Client: The target is a DUF3263 domain-containing protein from Glycomycetaceae.

Target sequence: MSSQDSRLLAFEARWWRASGAKTQAISDELELTPERYYQHLARLIDHPEAAAEQPAVVRRLRAARDQRRAER

Starting minibinder: SSDDGEIIEIAESIIDLIEFIRKKAAEKGESELDDEIEELANELADAAPPAKSKKKKSAEDELEDIYEQLEILILDLLP

The two are predicted to dock like this:
């Protein structure tokens, strides 16, 4: 995992409840578009090192995705 | 910035995410998502500031829930 990947996961840990300011903070803090942010996040929640680094974030996001997939 | 300003920012962020999701769903041929995306767009319209009969805090909670649903949809949609 890169240092940018670690910063992205730490950012998501702080923003576990989304708010209107999140999109601007993604740009200001991470220098990413929302599209790039979510592309990286989707990759990272299945990454074993990400699960070790931010277990609560990864567990919460996987659970929500899995619940959505089960309901389809 | 007032409560109205925050609601507008959340609503604009939701619109941007919906547009991103529509683009990605079309690229993958995921037409099954069209109905769900339309439902979320309708929920946004119902929760947005012109609905003065709602408490502003309740409207913010509804918008945040829509935003979170869009985030999970994105994570499911992207590879």
């Amino acid at each position: 995992m890169s240092s940018q990947d670690s910063r992205l996961l730490a950012f998501e840990a702080r923003w576990w409840r989304a708010s209107g300011a999140k999109t601007q903070a993604i740009s200001d803090e991470l220098e990413l578009t929302p599209e790039r942010y979510y592309q990286h996040l989707a990759r990272l929640i299945d990454h074993p090192e990400a699960a070790a680094e931010q277990p609560a974030v990864v567990r919460r996001l996987r659970a929500a995705r899995d619940q959505r997939r089960a309901e389809r | 910035s007032s409560d109205d300003g925050e609601i507008i920012e959340i609503a604009e962020s939701i619109i941007d995410l919906i547009e991103f999701i529509r683009k990605k769903a079309a690229e993958k041929g995921e037409s099954e998502l069209d109905d769900e995306i339309e439902e979320l767009a309708n929920e946004l319209a119902d929760a947005a500031p012109p609905a003065k009969s709602k408490k502003k805090k309740s409207a913010e909670d509804e918008l945040e829930d829509i935003y979170e649903q869009l985030e999970i949809l994105i994570l499911d949609l992207l590879p």

Consultant: Every structure here is modelled, and every verdict on binding is a prediction drawn from it, not a measurement.

Client: The first design changes the binder's Ser13 to Ala, Glu60 to Leu and Ile74 to Leu. What happens?

Consultant: Ser13 grazes target Gly20 and Thr23, Glu60 has no lasting contact, and Ile74 rests on target Tyr38. Predicted affinity is about the same, so the start remains the incumbent, the best design so far. Ala13 still grazes Thr23, Leu60 stays clear, and Leu74 keeps Tyr38, so the interface changes little.

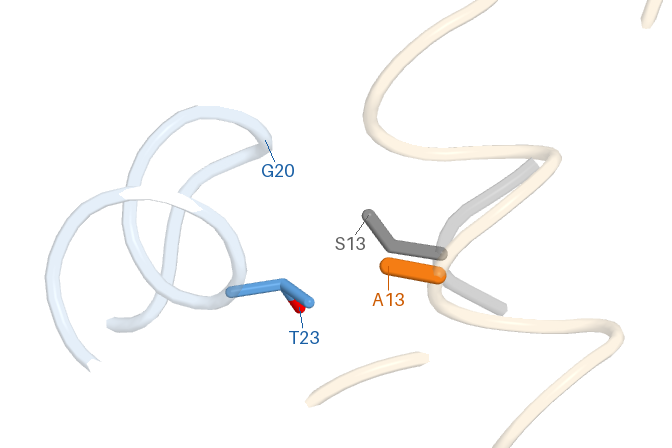
Ser13 to Ala near target Gly20 and Thr23, with the old side chain gray, the new one orange and target residues blue. These views use one predicted model apiece and draw its polar contacts as dashes; the text follows the consensus of the predictions, so the two can differ.

Client: What about Asp65 to Ser, Glu68 to Arg and Leu75 to Tyr?

Consultant: Both acids form salt bridges with target Arg17, while Leu75 nestles among target Leu41, Ala42, Ile45 and Leu61. This ranks worse. Both bridges vanish, and Tyr75 keeps those neighbours while adding target Tyr38. Lost charge pairing or a bulky polar ring in a hydrophobic patch could be responsible.

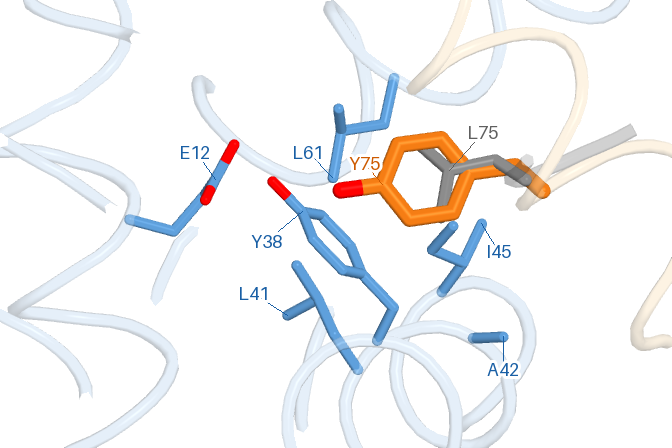
Leu75 to Tyr among target Tyr38, Leu41, Ala42, Ile45 and Leu61.

Client: And Asp16 to Glu, Phe20 to Ile and Ile74 to Leu?

Consultant: Asp16 has no stable partner, Phe20 lies against target Glu35, and Ile74 against target Tyr38. Predicted affinity is higher, making this the incumbent. Glu16 brushes target Thr23 and Pro34, Ile20 meets Pro34 and Glu35, and Leu74 keeps Tyr38. Binder Lys24 gains a bridge to Glu35, perhaps because removing the ring makes room.

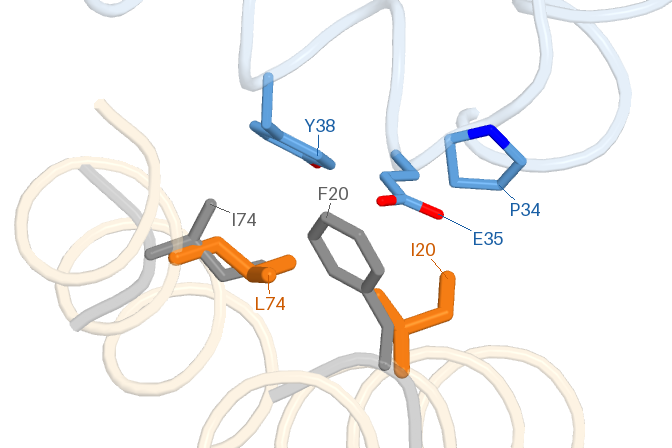
Phe20 to Ile and Ile74 to Leu beside target Pro34, Glu35 and Tyr38.

Client: How do Glu36 to Arg, Glu68 to Asp and Leu78 to Met fare?

Consultant: Glu36 pairs with target Arg68, Glu68 with target Arg17, and Leu78 touches target Tyr38 and Gln39. The ranking holds level, and the incumbent stays. Both bridges go, but Met78 adds target Ala42 and binder Lys23 pairs with target Glu35, possibly compensating.

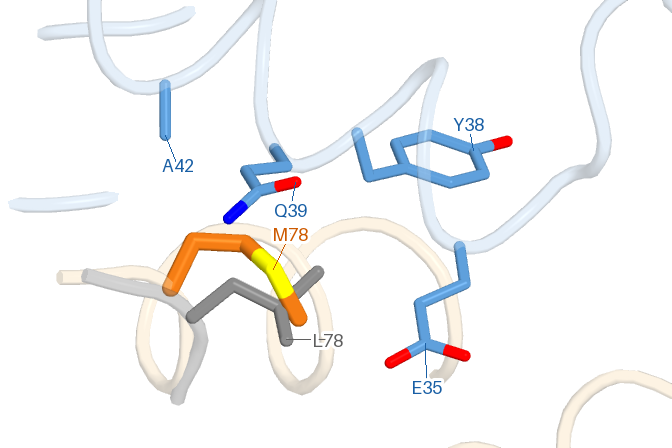
Leu78 to Met near target Tyr38, Gln39 and Ala42.

Client: Next come Glu16 to Ile, Ala41 to Glu and Glu60 to Leu.

Consultant: Glu16 skims target Thr23 and Pro34, and the other two make no lasting contact. The design ranks better and becomes the incumbent. Ile16 skims the same pair, while Glu41 and Leu60 stay clear. Binder Lys23 gains a bridge to target Glu35, but the edited residues' own contacts don't explain the gain.

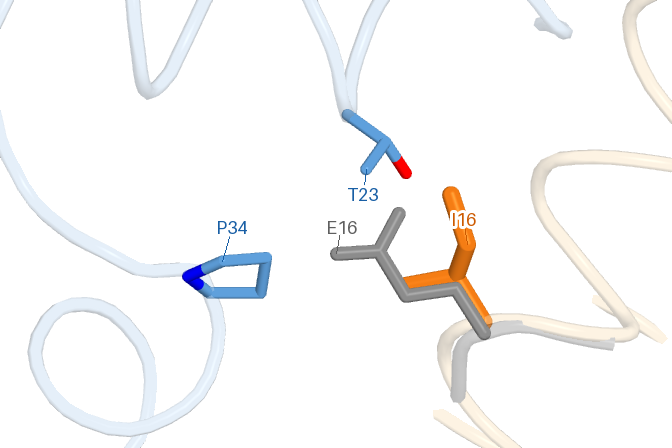
Glu16 to Ile beside target Thr23 and Pro34.

Client: What follows from Glu30 to Ile and Glu71 to Ile?

Consultant: Glu30 just reaches target Arg72. Glu71 sits near the like charge of target Glu12, but bridges to target Lys22 and hydrogen-bonds to target Tyr38. Predicted affinity is lower. Ile30 loses contact, and Ile71 merely leans on Tyr38. The polar bonds of Glu71 probably outweigh the repulsion.

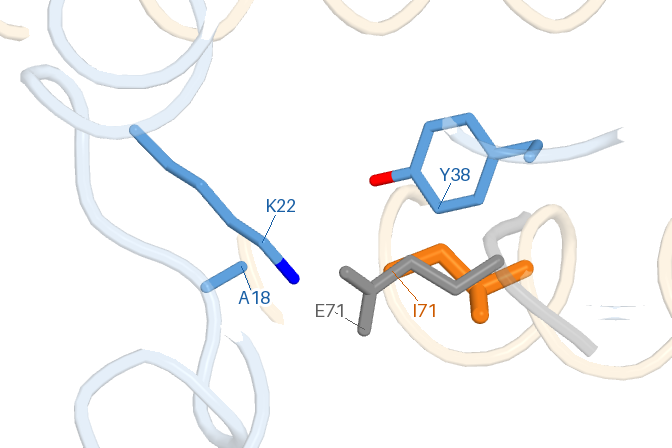
Glu71 to Ile near target Lys22 and Tyr38.

Client: And Ile10 to Val, Ile20 to Val and Tyr67 to Met?

Consultant: Ile10 touches target Ser19 and Gly20, and Ile20 target Pro34 and Glu35. Tyr67 lies on target Ala18 and Lys22, hydrogen-bonding to target Thr23. This roughly ties with the incumbent. The valines give up Ser19 and Pro34, while Met67 trades the hydrogen bond for contact with Ser19. Bridges from binder Asp65 and Glu68 to target Arg17 may offset the losses.

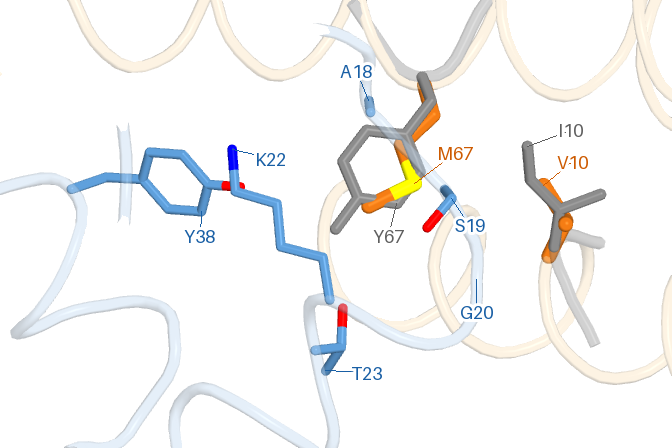
Tyr67 to Met and Ile10 to Val around target Ala18, Ser19, Gly20 and Lys22.

Client: What of Glu9 to Tyr with Tyr67 to Gln?

Consultant: Glu9 rests on target Gly20, and Tyr67 engages target Ala18, Lys22 and Thr23. Predicted affinity hardly moves. Tyr9 keeps Gly20, and Gln67 touches only target Ser19, suggesting that the ring at 67 is dispensable.

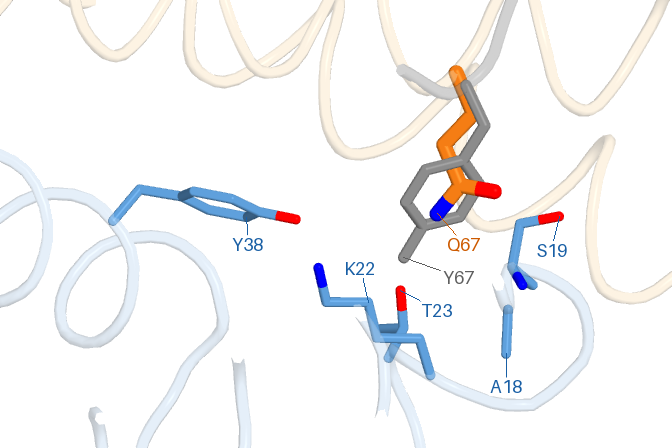
Tyr67 to Gln near target Ala18, Ser19, Lys22 and Thr23.

Client: Consider Ile16 to Leu, Tyr67 to Trp and Ile72 to Glu.

Consultant: Ile16 grazes target Thr23 and Pro34, Tyr67 has those same partners as before, and Ile72 lies against target Ala64 and Arg68. The design ranks far worse. Leu16 settles on Pro34 and Trp67 keeps its neighbours without the hydrogen bond, but Glu72 retains only Ala64. Binder Leu75 loses target Leu61, and binder Asp76 its Arg68 bridge. A charge at 72 plausibly disrupts this hydrophobic packing.

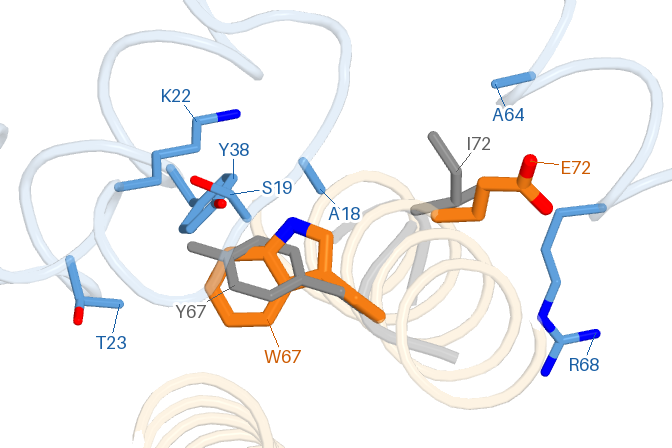
Tyr67 to Trp and Ile72 to Glu with target Ala18, Lys22, Thr23, Ala64 and Arg68.

Client: How about Ile10 to Tyr, Lys23 to Arg and Leu33 to Gln?

Consultant: Ile10 contacts target Ser19 and Gly20, Lys23 pairs with target Glu35, and Leu33 brushes target Arg68. The rank is essentially unchanged. Each replacement keeps those contacts, with arginine supplying the same positive charge as lysine.

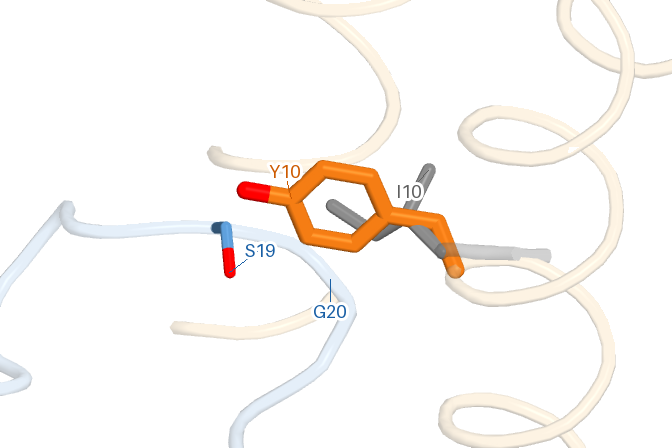
Ile10 to Tyr beside target Ser19 and Gly20.

Client: And Lys24 to Glu with Glu64 to Pro?

Consultant: Lys24 bridges to target Glu35, and Glu64 lightly touches target Arg17 and Ala18. Predicted affinity stays similar. Glu24 loses the bridge and only grazes target Gln39, while Pro64 has no steady partner. Binder Lys23 may be enough to satisfy Glu35.

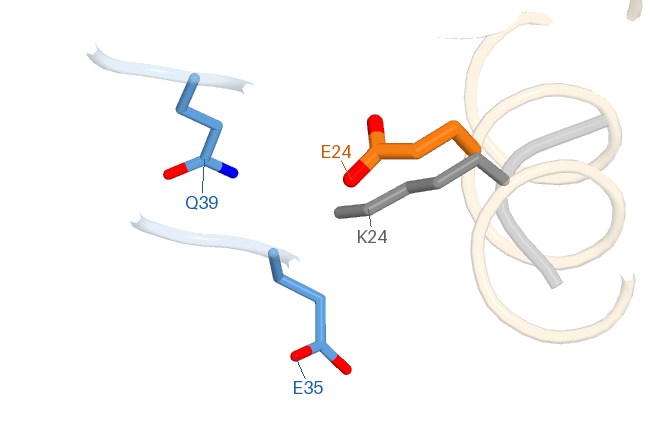
Lys24 to Glu near target Glu35 and Gln39.

Client: What do Glu9 to Lys and Leu74 to Arg do?

Consultant: Glu9 sits on target Gly20, and Leu74 on target Tyr38. Predicted affinity is far lower. The binder cannot be placed reliably, so its new contacts are unknown. Forcing a charge into the packing around Tyr38 is a plausible cause, though the charge reversal at 9 may contribute.

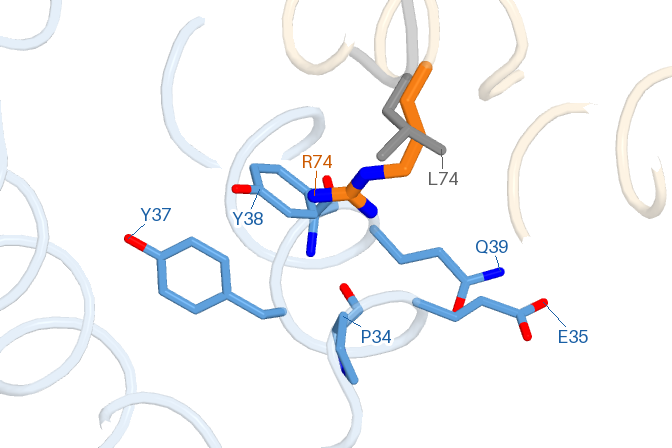
Leu74 to Arg, overlaid on the incumbent's pose, near target Pro34, Glu35, Tyr37 and Tyr38.

Client: Next are Ile16 to Phe, Asp76 to Gln and Leu78 to Trp.

Consultant: Ile16 skims target Thr23 and Pro34, Asp76 bridges to target Arg68, Arg69 and Arg72, and Leu78 meets target Tyr38 and Gln39. This one ranks worse. Phe16 packs more closely, but Gln76 only hydrogen-bonds to the backbone of target Arg65. Trp78 reaches target Glu35, which loses binder Lys23 and Lys24. The missing salt bridges likely outweigh the added packing.

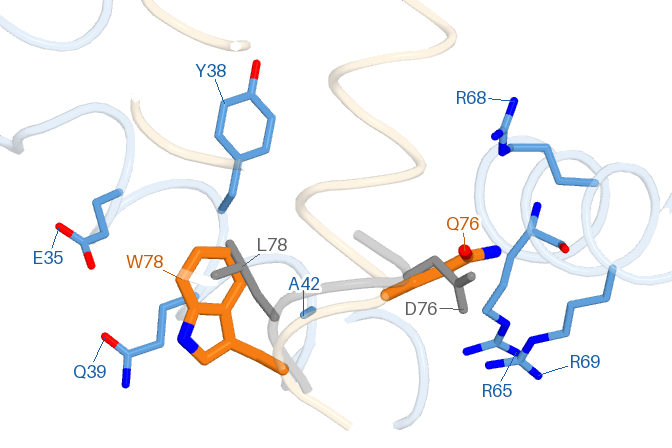
Leu78 to Trp and Asp76 to Gln with target Glu35, Tyr38, Arg65, Arg68 and Arg69.

Client: What about Ser13 to Ala and Pro79 to Ser?

Consultant: Ser13 hydrogen-bonds to the backbone of target Gly20, and Pro79 just reaches target Ala42. Predicted affinity is higher, and both edits enter the incumbent. Ala13 makes only glancing contacts, while Ser79 lies against target Arg65 and hydrogen-bonds to it. That new bond may explain the gain, although neither edit is tested alone.

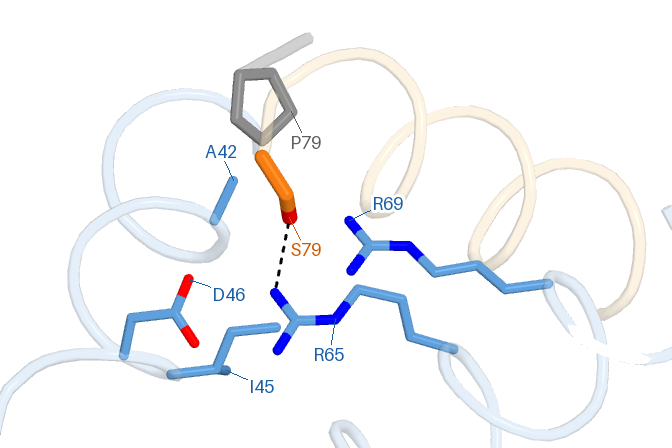
Pro79 to Ser near target Ala42, Arg65 and Arg69.

Client: And Ile10 to Thr with Ile72 to Leu?

Consultant: Ile10 now only brushes target Ser19 and Gly20, while Ile72 touches target Ala64 and Arg68. The pair ranks worse. Thr10 keeps its light contacts, but Leu72 loses Arg68, and binder Ser79 shifts its hydrogen bond from target Arg65 to Arg69. Shape at 72 seems to matter as well as hydrophobicity.

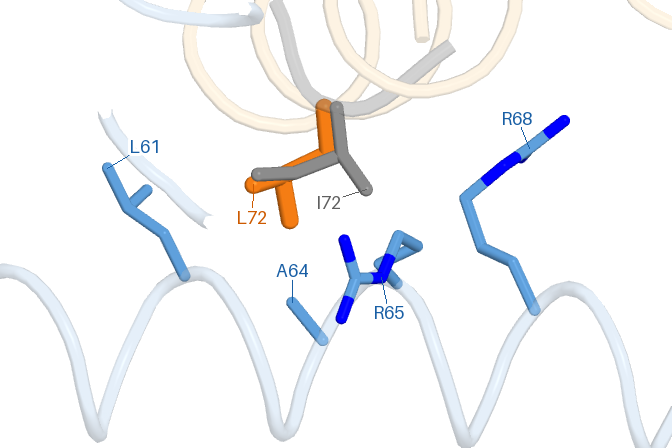
Ile72 to Leu beside target Ala64, Arg65 and Arg68.

Client: How do Glu64 to Asn and Leu73 to Ile compare?

Consultant: In this incumbent, Glu64 lies along target Arg17, Ala18 and Ser19, hydrogen-bonding to the serine, and Leu73 touches target Arg68. Predicted affinity is comparable. Ile73 keeps Arg68, while Asn64 only grazes target Ser19 and Gly20, so those hydrogen bonds appear to add little.

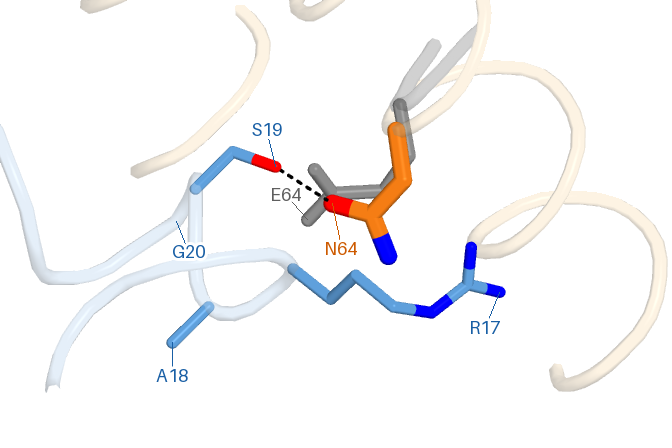
Glu64 to Asn near target Arg17, Ala18, Ser19 and Gly20.

Client: Consider Ala13 to Thr, Leu73 to Tyr and Asp76 to Glu.

Consultant: Ala13 skims target Ser19, Gly20 and Thr23, and Leu73 meets target Arg68. Asp76 fits against target Arg65, Arg68 and Arg69, bridging to the latter two. The result ranks far worse. Thr13 bonds to the Gly20 backbone, Tyr73 keeps Arg68, and Glu76 keeps the bridges but not the packing. Binder Leu75 loses target Leu61, and binder Ser79 loses Arg65. The larger side chains may push this end of the helix out of place.

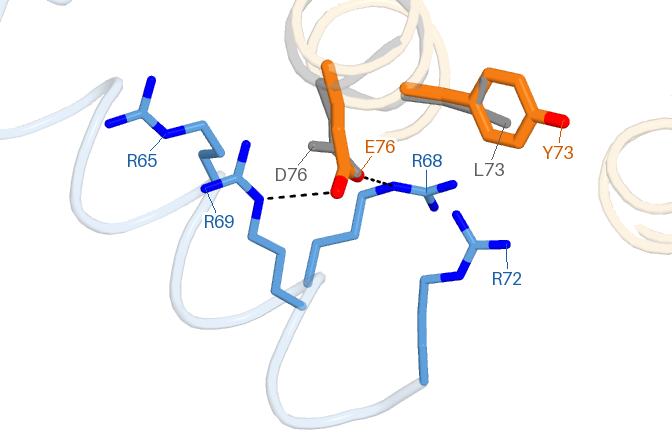
Asp76 to Glu and Leu73 to Tyr among target Arg65, Arg68, Arg69 and Arg72.

Client: What of Glu9 to Ala, Leu73 to Asp and Asp76 to Phe?

Consultant: Glu9 touches target Gly20 and Ala21, Leu73 target Arg68, and Asp76 the same three arginines. Predicted affinity comes out lower. Ala9 only brushes Gly20, Asp73 bridges to Arg68, and Phe76 lies on target Arg68, Arg69 and Arg72 without charge pairing. An acid at 73 apparently cannot replace the one at 76.

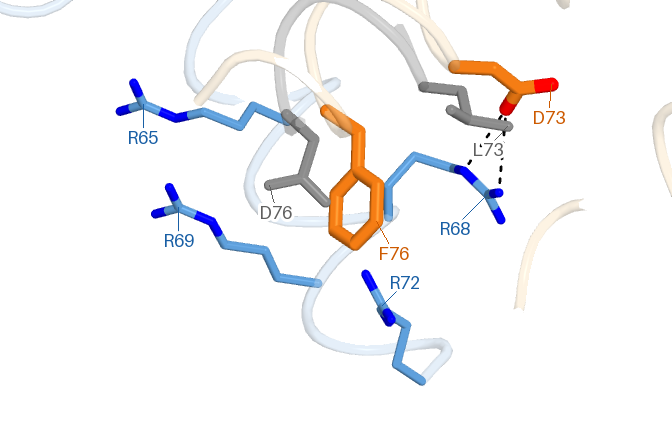
Asp76 to Phe and Leu73 to Asp among target Arg65, Arg68, Arg69 and Arg72.

Client: And Glu9 to Arg, Glu36 to Leu and Leu78 to Ala?

Consultant: Glu9 contacts target Gly20 and Ala21, Glu36 pairs with target Arg68, and Leu78 covers target Tyr38 and Gln39. It ranks worse. Arg9 keeps only Gly20, Leu36 has no partner, and Ala78 keeps only Gln39. Binder Leu17 also loses Tyr38, and binder Asp76 its Arg68 bridge. Thinner packing on Tyr38 and weaker pairing with Arg68 could each contribute.

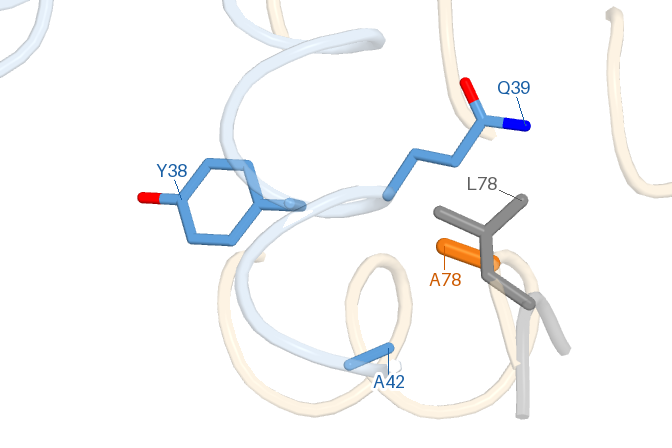
Leu78 to Ala near target Tyr38, Gln39 and Ala42.

Client: Which design is best overall?

Consultant: The incumbent carrying Ser13 to Ala, Asp16 to Ile by way of Glu, Phe20 to Ile, Ala41 to Glu, Glu60 to Leu, Ile74 to Leu and Pro79 to Ser. It ranks far better than the start, and its interface is predicted with confidence.

Final sequence: SSDDGEIIEIAEAIIILIEIIRKKAAEKGESELDDEIEELENELADAAPPAKSKKKKSALDELEDIYEQLEILLLDLLS

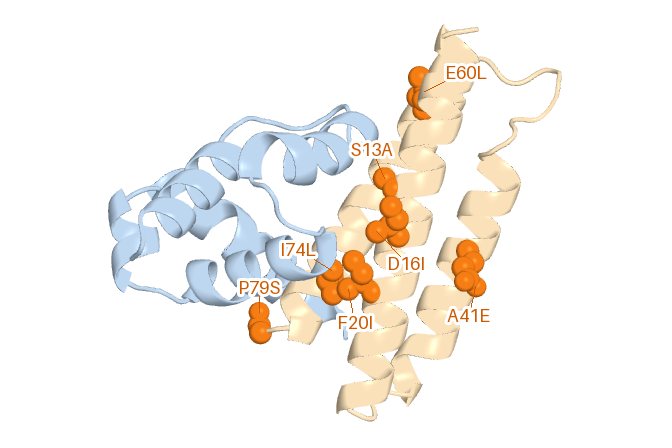
The final complex, with the target pale blue, the binder pale orange and side chains that differ from the start as orange spheres.

Client: So what does this target want from a binder?

Consultant: The edits come in groups, so each position's role is an inference. The predictions favor an aliphatic face on the binder's third helix: Ile72 against target Ala64 and Arg68, Leu75 against target Leu41, Ala42 and Leu61, and Leu74 and Leu78 on target Tyr38.

Around that face they favor matched polar groups. Binder Glu71 serves target Lys22 and Tyr38, the short acid Asp76 pairs with target Arg68 and Arg69, and Ser79 bonds to target Arg65. On the first helix, they favor a branched aliphatic residue at 20 and a nearby positive charge for target Glu35. Binder positions 10, 64 and 67 tolerate varied side chains.

The predictions argue against a charge at 72 or 74, even leucine at 72, tyrosine at 75, removing the acid at 71 or 76, enlarging 73 and 76 together, and a very small or very large residue at 78.